The target is a CdvA-like coiled-coil domain-containing protein from Archaea. The binding site lies along its helices, where nonpolar side chains are interspersed with charged and polar ones.

Target sequence: MHLTFHSVPSTMSELGIEKVVVELNGFRQRTAMIKEEMSKVSRALNERAQQLNDLVNKSLSQLRDQLGGTTLSGFLALQGRYQSGEMTDQDYNAQKDYYKGEMANMIRKLDESKKLMMIMAQLDSRPPGAAQMPPGQQRPQQSQQ

The starting design, a 66-residue minibinder: DEEAKLFLKALKAFVEDFLKDDDSEDNKEFVRPLKRALAWFVRVMAKKTGDADSPDVKEALRWLEQ

Structure prediction before any mutation:
């Protein structure tokens, strides 16, 4: 079986130039592929950051409703009954301990949400490695193209 | 808005009641983390609603961070 190639190089100089052009194009293509892969990783990171943001926002909305609609509103109603003379000091103080426990639980949940938002900020801010070089420490280049 | 004002009023009443009659170390160890967590929460919610410059929010944060 014979594979016939009708393209013949004309000179050694032209053969050397064609080989360099092919190599340069290969380097350009390889660089473009690396940039494409970096873009894909960055996009995947942003999607996960968005998912975390949505979960945290939902949790914060639920905590706001629990805190305002149940815990604090219940405490105001308790305080109103005490101020109207419907409760003894003993009963009022005992009921306050319940709301203290509820608020402690809310603090813990708020701290968990805060930690998740800190993780989100790290995921959104910059790629690894770029944080090793503060903007004010980059050496300016005087050469131009 | 009206819900934020009611929320803040209720929060002030809750914390003032706990601070009014008790200067114990246990109460300070409860109220200080409470104020810190709620200050963070108020800032986050105010940013989401665009109310960060509201006088009511600024007053709440000043009180929480005493």
């Amino acid at each position: 079986m014979h594979l016939t190639f009708h393209s013949v190089p004309s000179t050694m100089s032209e053969l050397g130039i064609e080989k360099v052009v092919v190599e340069l194009n290969g380097f350009r293509q390889r660089t473009a592929m690396i940039k494409e892969e970096m873009s894909k990783v960055s996009r995947a990171l942003n999607e996960r950051a968005q998912q975390l943001n949505d979960l945290v926002n939902k949790s914060l909305s639920q905590l706001r409703d629990q805190l305002g609609g149940t815990t604090l509103s219940g405490f105001l109603a308790l305080q109103g009954r005490y101020q109207s003379g419907e409760m003894t000091d003993q009963d009022y103080n005992a009921q306050k301990d319940y709301y203290k426990g509820e608020m402690a639980n809310m603090i813990r949940k708020l701290d968990e949400s805060k930690k998740l938002m800190m993780i989100m900020a790290q995921l959104d801010s910059r790629p690894p490695g770029a944080a090793q070089m503060p903007p004010g420490q980059q050496r300016p280049q005087q050469s131009q193209q | 808005d009206e819900e934020a004002k009611l929320f803040l009023k209720a929060l002030k009443a809750f914390v003032e009641d706990f601070l009014k009659d008790d200067d114990s170390e246990d109460n300070k160890e409860f109220v200080r983390p409470l104020k810190r967590a709620l200050a963070w929460f108020v800032r986050v919610m105010a940013k989401k609603t665009g109310d960060a410059d509201s006088p009511d929010v600024k007053e709440a944060l000043r009180w929480l961070e005493q």

Every complex described here is a computed model, and every binding outcome is a prediction drawn from such models, with nothing measured. The binder meets the target with two helices, and mutations always refer to binder residues.

Round 1 combines Phe18→Tyr, Ala37→Phe and Leu38→His. Phe18 rests against target Lys100, Ala37 against target Leu110, and Leu38 only grazes the target. What happens to the interface?

The modelled interface deteriorates, and the starting design remains the running best. Tyr18 keeps its contact, Phe37 reaches target Leu60, Leu67 and Leu110, and His38 has no stable partner. The binder shifts, drawing its Trp40 off target Leu110 and Ser113 and placing its Arg36 near the like-charged target Lys114. The bulky ring at 37 may force this movement, though no mutation is isolated.

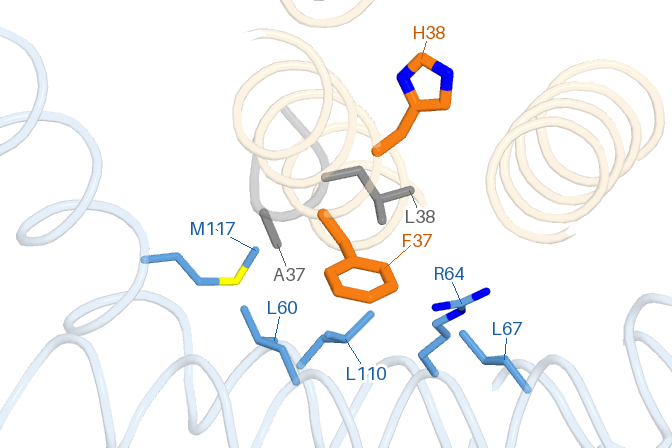
Ala37→Phe and Leu38→His near target Leu60, Leu67 and Leu110, with the old binder laid onto the new pose, old side chains in gray, new ones in orange and target residues in blue. Only one of the repeated predictions is pictured each time, with dashes for its possible hydrogen bonds; the text counts only contacts that most of the models share.

Ala13, in the first helix, brushes target Phe75, Leu76 and Gln79. What does Ala13→Ser do in round 2?

It is predicted to be neutral and is not kept. Serine forms a hydrogen bond to target Gln79, but both groups could equally bond to water, which may explain the lack of gain.

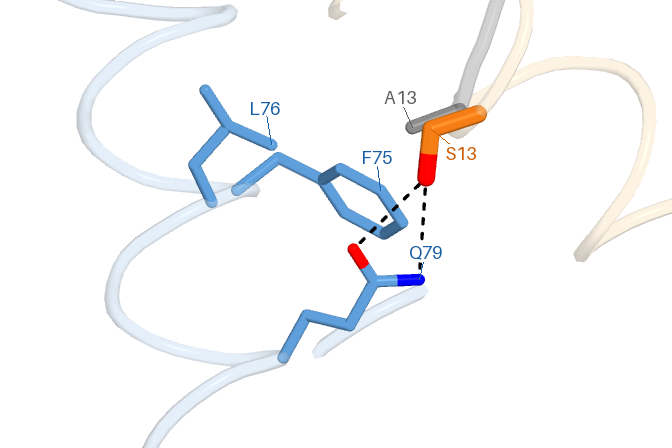
Ala13→Ser beside target Phe75, Leu76 and Gln79.

Round 3 tries Phe14→Lys, Phe18→Ile and Phe41→Met. Phe14 lies against target Leu72, Phe75, Tyr99 and Met103, Phe18 against target Lys100, and Phe41 against target Leu60, Arg64 and Leu110. How does the design respond?

Predicted affinity decreases sharply, and the set is dropped. The model cannot place the binder reliably. Losing these rings while putting a charge into a nonpolar patch is a plausible cause, but the blame cannot be divided.

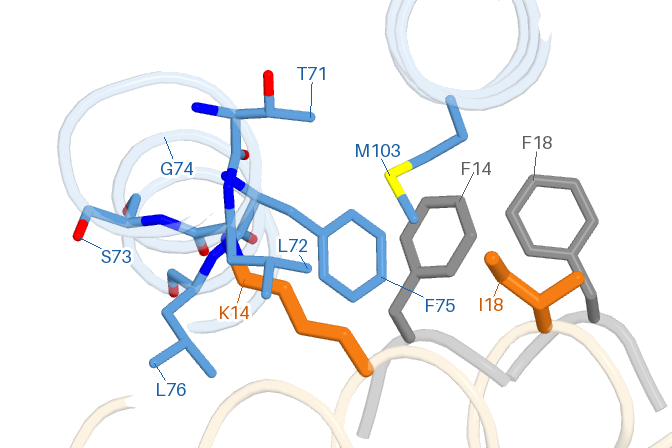
Phe14→Lys and Phe18→Ile near target Leu72, Phe75 and Met103, with the variant laid onto the earlier design's pose.

Leu38, in the second helix, makes only glancing contact with target Leu67, Met103 and Leu110. What follows from Leu38→Gln in round 4?

The mutation is predicted to be deleterious, so leucine stays. Glutamine grazes the same residues, while binder Phe14 loses target Leu72. The contacts explain little, though a polar amide may sit poorly among nonpolar neighbours.

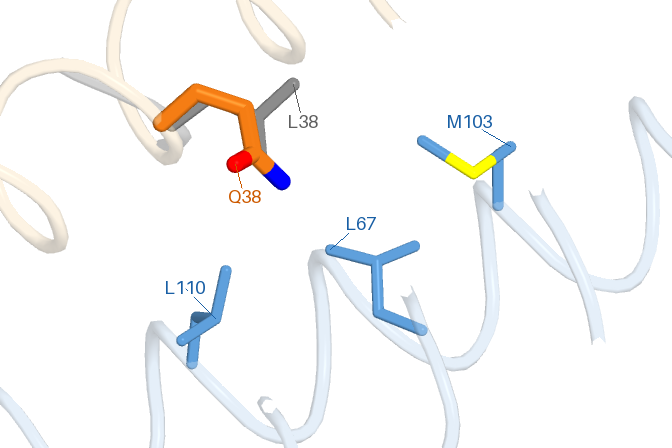
Leu38→Gln near target Leu67, Met103 and Leu110.

Round 5 brings Phe14→Val, Asn27→Tyr and Phe30→His. Phe14 occupies the patch around target Phe75, Asn27 skims target Lys100, and Phe30 covers target Lys100, Met103 and Ala104. Where does this leave the design?

The modelled interface deteriorates severely, with no dependable binding geometry, and the running best stands. Valine is much smaller than phenylalanine and histidine more polar, so packing may fail on both sides of target Met103.

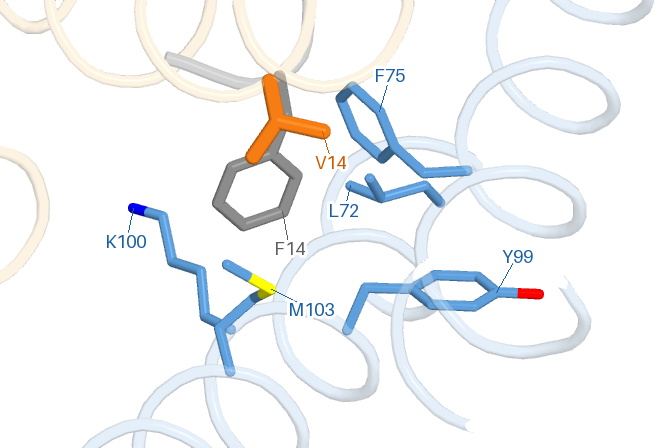
Phe14→Val among target Leu72, Phe75, Tyr99 and Met103.

In round 6 the mutations are Leu6→Asn, Leu11→Ala and Met45→His. Leu6 has no regular target partner, Leu11 lightly touches target Leu72, and Met45 leans on target Arg64. What is the effect?

It is predicted to be strongly deleterious, and all three are discarded. No reliable arrangement of the complex emerges. The modest original contacts do not explain this; the leucines may help hold the binder's own helices together.

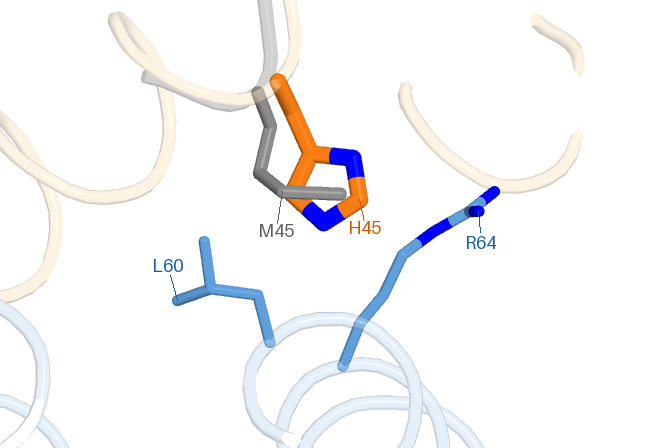
Met45→His near target Leu60 and Arg64.

Round 7 adds a hydroxyl, through Phe30→Tyr, to the ring covering target Lys100, Met103 and Ala104. Does predicted affinity move?

Predicted affinity decreases, and Phe30 is retained. Tyrosine makes a hydrogen bond to the backbone of target Lys100 but gives up the ring's packing. The bond seems to be poor compensation for that nonpolar contact.

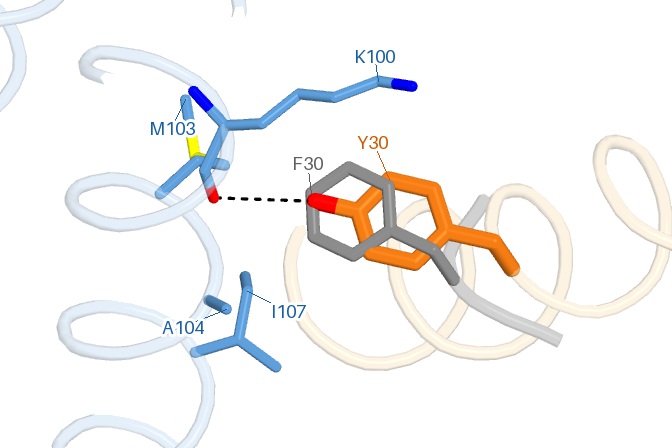
Phe30→Tyr beside target Lys100, Met103, Ala104 and Ile107.

Round 8 joins Leu6→Ile, Phe14→Ile and Leu34→Ala. Leu6 makes no lasting target contact, Phe14 sits by target Phe75 and Met103, and Leu34 meets target Met103 and Ile107. How does this all-nonpolar set fare?

Predicted affinity decreases steeply, and nothing carries forward. The binder's position becomes uncertain. Nonpolar character alone is apparently insufficient: smaller side chains at 14 and 34 could together leave the surface around target Met103 underfilled.

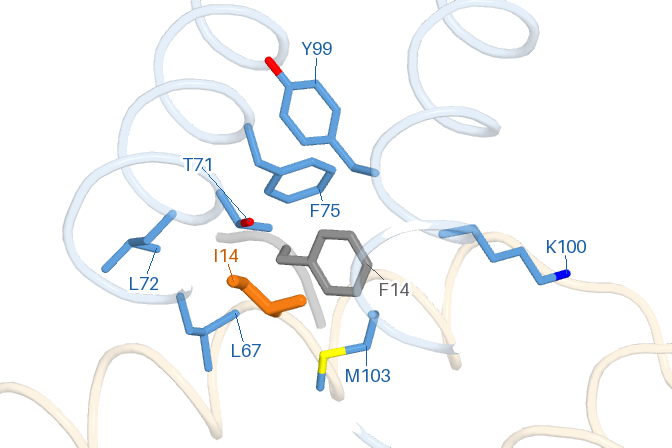
Phe14→Ile among target Leu72, Phe75, Tyr99 and Met103.

Asp17 touches target Phe75, accepts a hydrogen bond from target Tyr92 and forms a salt bridge with target Lys96. What comes of Asp17→Phe in round 9?

The modelled interface deteriorates, so aspartate stays. The ring lies against target Phe75, Gln79 and Tyr92, but both polar interactions vanish. A carboxylate that serves a hydroxyl and a positive charge at once is probably worth more here than extra packing.

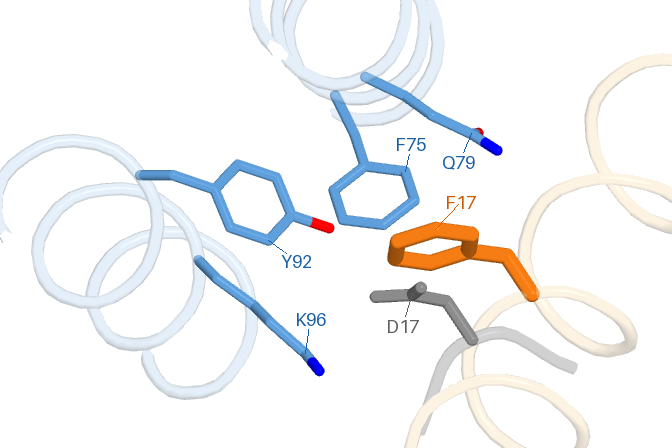
Asp17→Phe near target Phe75, Gln79, Tyr92 and Lys96.

Round 10 tests Ala10→Ser, Leu11→Ala and Phe14→Leu. All three original residues touch target Leu72, Leu11 only faintly; Ala10 also meets target Leu76, and Phe14 extends to target Phe75, Tyr99 and Met103. What does the model make of them?

The combination is predicted to be highly deleterious and is set aside. It yields no trustworthy docking. Thinner packing around target Leu72 and Phe75 may be responsible, although Phe14 is again changed only alongside other residues.

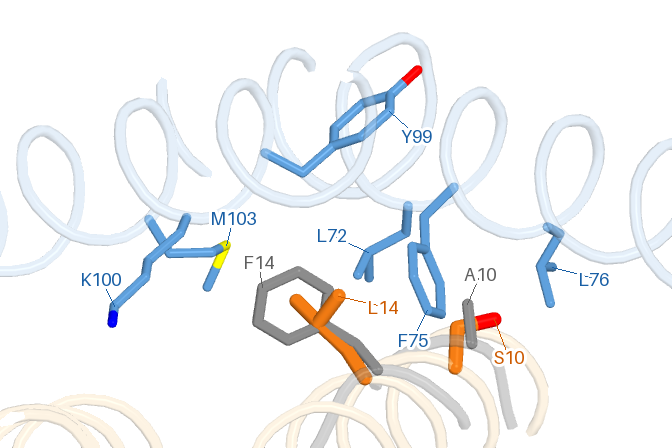
Phe14→Leu and Ala10→Ser near target Leu72, Phe75, Leu76 and Met103.

Leu34 nestles against target Met103 and Ile107. How does Leu34→Glu play out in round 11?

Predicted affinity decreases, leaving the running best unchanged. Glutamate still reaches target Ile107 but loses Met103. Its charge finds no partner on this nonpolar stretch, so shedding water there is likely to be costly.

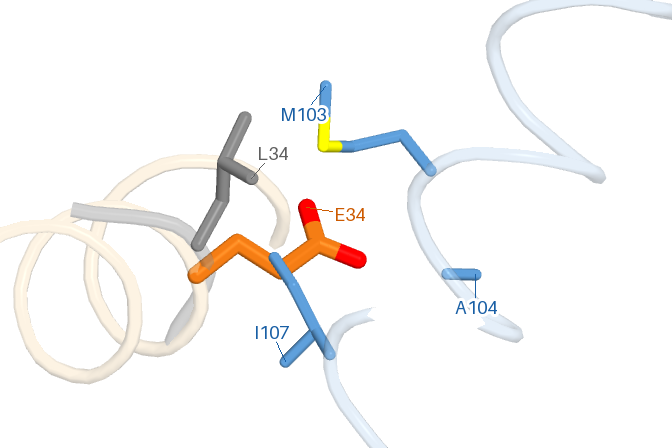
Leu34→Glu beside target Met103, Ala104 and Ile107.

Round 12 makes the single mutation Phe30→Gln, at the ring over target Lys100, Met103 and Ala104. What is the result?

The modelled interface deteriorates markedly, and the mutation is rejected. Glutamine holds no consistent target contact, and a new touch between binder Leu38 and target Ile107 does not make up for it. A flexible polar chain presumably cannot replace a broad nonpolar face.

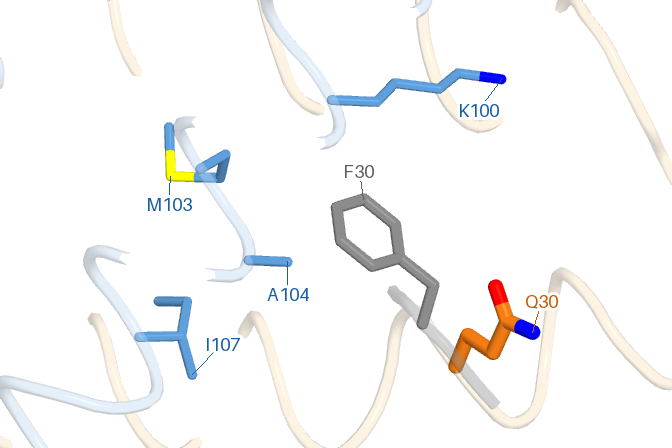
Phe30→Gln near target Lys100, Met103, Ala104 and Ile107.

Round 13 combines Ala10→Ile, Phe18→Tyr and Pro33→Arg. Ala10 contacts target Leu72 and Leu76, Phe18 contacts target Lys100, and Pro33 just reaches target Ile107. How does this set compare?

The modelled interface improves, and this variant becomes the running best. Ile10 and Tyr18 keep their predecessors' partners, while Arg33 forms a salt bridge with target Asp111. Nearby packing rearranges: binder Phe14 trades target Leu72 for Lys100, and binder Phe41 gains target Leu63. The salt bridge is an attractive explanation, and removing proline may steady the second helix, but no mutation can be credited alone.

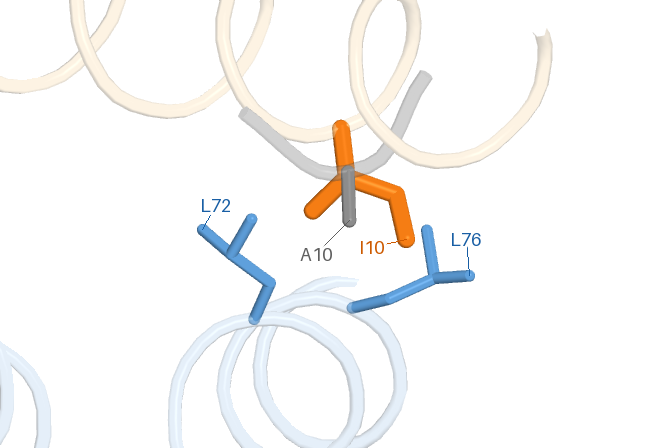
Ala10→Ile beside target Leu72 and Leu76.

Round 14 applies Phe14→Met, Asp17→Asn and Trp40→Tyr to that design. Phe14 sits among target Phe75, Tyr99, Lys100 and Met103, Asp17 bonds to target Tyr92 and Lys96, and Trp40 spans target Leu60, Leu110, Ser113, Lys114 and Met117. Which way does the prediction go?

The set is predicted to be deleterious and is not adopted. Met14 gains target Leu72 but loses Tyr99 and Lys100. Asn17 keeps a hydrogen bond to target Lys96, without the salt bridge or the bond to Tyr92. Tyr40 hydrogen-bonds to target Ser113 and the backbone of Lys114 but lets go of Leu60 and Met117. The new bonds seemingly cannot repay the lost charge pairing and packing.

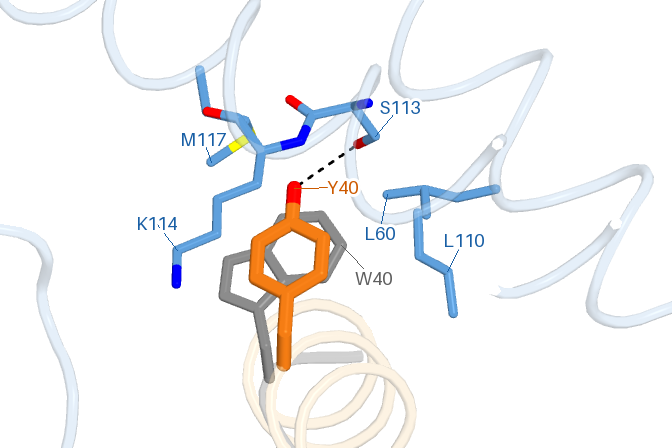
Trp40→Tyr among target Leu60, Leu110, Ser113, Lys114 and Met117.

Ile10 presses against target Leu72 and Leu76. What happens when round 15 removes its side chain with Ile10→Gly?

Predicted affinity increases, and Gly10 joins Tyr18 and Arg33 in the running best. Glycine scarcely touches either leucine, so the contacts do not explain the gain, and glycine usually destabilizes helices. Perhaps less bulk lets the helix settle more comfortably, which would suggest that round 13 owed its gain to the other mutations.

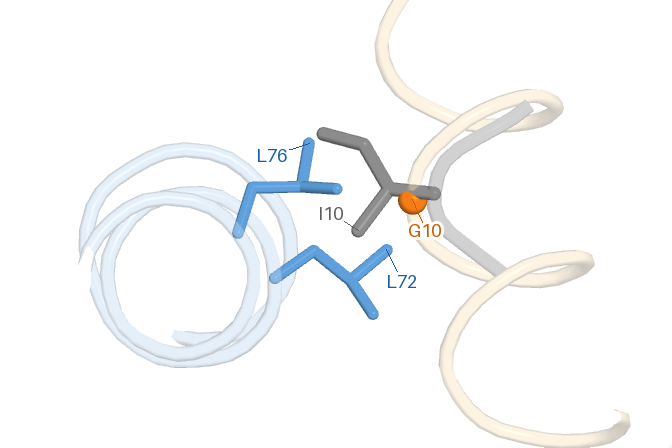
Ile10→Gly beside target Leu72 and Leu76.

In the running best, Phe30 covers target Met103, Ala104 and Ile107. What does round 16's Phe30→Leu bring?

A large decrease in predicted affinity follows, so phenylalanine remains. Leucine keeps target Ala104 and Ile107 but loses Met103. Binder Phe14 also loses target Lys100, and binder Phe41 loses target Leu63. Taken with tyrosine and glutamine, this suggests that the spot needs both the size and the nonpolar character of a phenyl ring.

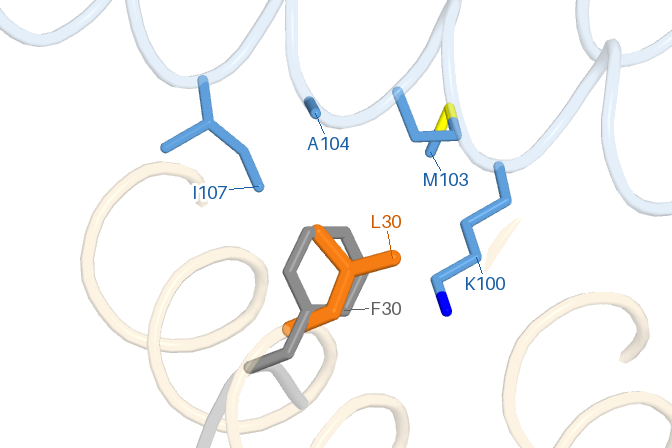
Phe30→Leu near target Met103, Ala104 and Ile107.

Round 17 puts Phe30→Leu together with Ala37→Ser and Leu38→Asn. Phe30 covers the same patch, Ala37 meets target Leu110, and Leu38 skims target Leu67 and Leu110. How do the three fare together?

The modelled interface deteriorates, though less than with Phe30→Leu alone, and the running best holds. Leu30 now rests on target Lys100 instead, and Asn38 stays peripheral. Ser37 keeps target Leu110 and adds a hydrogen bond to target Asp111, which may soften the loss.

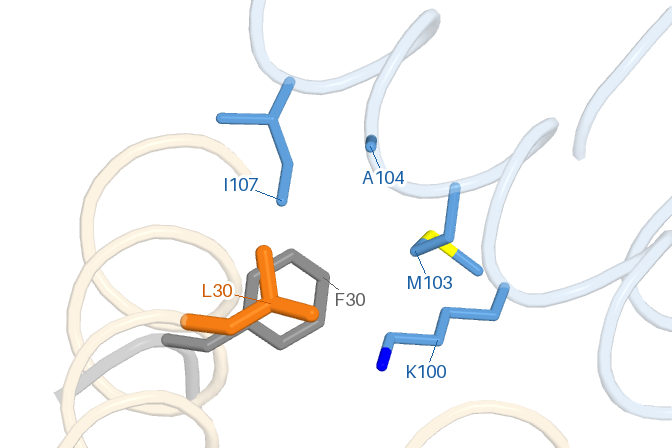
Phe30→Leu beside target Lys100, Met103, Ala104 and Ile107.

Phe7 lies against target Leu67 and Leu72. What is the effect of Phe7→Ala in round 18?

The mutation is predicted to be neutral, and Phe7 is left in place. Alanine only brushes target Gly68 and Leu72. The ring evidently adds little here, a reminder that a visible contact need not be an important one.

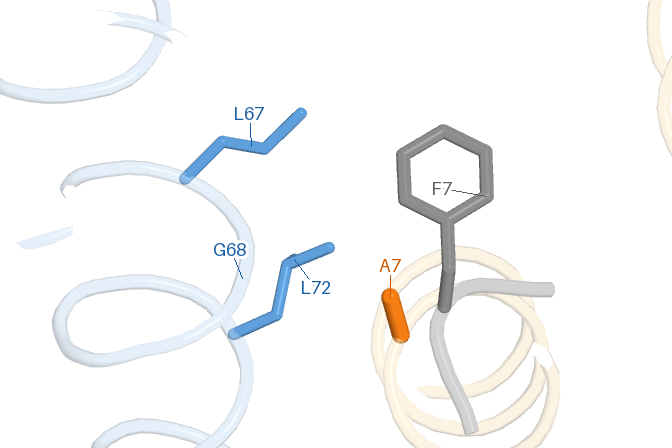
Phe7→Ala near target Leu67, Gly68 and Leu72.

The best design overall comes from round 15 and differs from the start by Ala10→Gly, Phe18→Tyr and Pro33→Arg. Its modelled interface is confident, and it is predicted to bind far better than the starting design.

Final sequence: DEEAKLFLKGLKAFVEDYLKDDDSEDNKEFVRRLKRALAWFVRVMAKKTGDADSPDVKEALRWLEQ

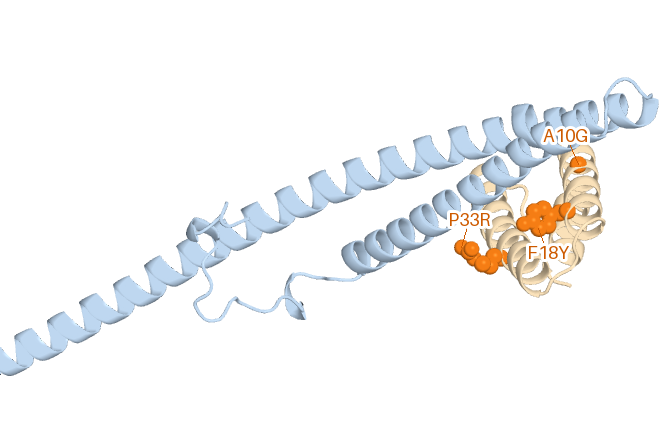
The whole final complex, with the target in pale blue, the binder in pale orange and the side chains that differ from the start as orange spheres.

The predictions favor a binder that covers this target's nonpolar strip with large nonpolar side chains. The clearest case is binder Phe30 over target Met103, Ala104 and Ile107, supported by a nonpolar Leu34 and, at the margin, Leu38. Binder Phe14 near target Phe75 and Tyr99, and Trp40 and Phe41 around target Leu60, also appear to carry the interface, though they are only changed in combinations.

Charges are favored where they have partners: an acid at binder position 17 for target Tyr92 and Lys96 and, less certainly, arginine at 33 for target Asp111. Position 10 does best with glycine, position 37 probably suits a small residue, and positions 7 and 13 tolerate the changes tried. The predictions argue against shrinking the central rings, placing polar or charged groups on the nonpolar strip, and giving up packing or a salt bridge for an extra hydrogen bond.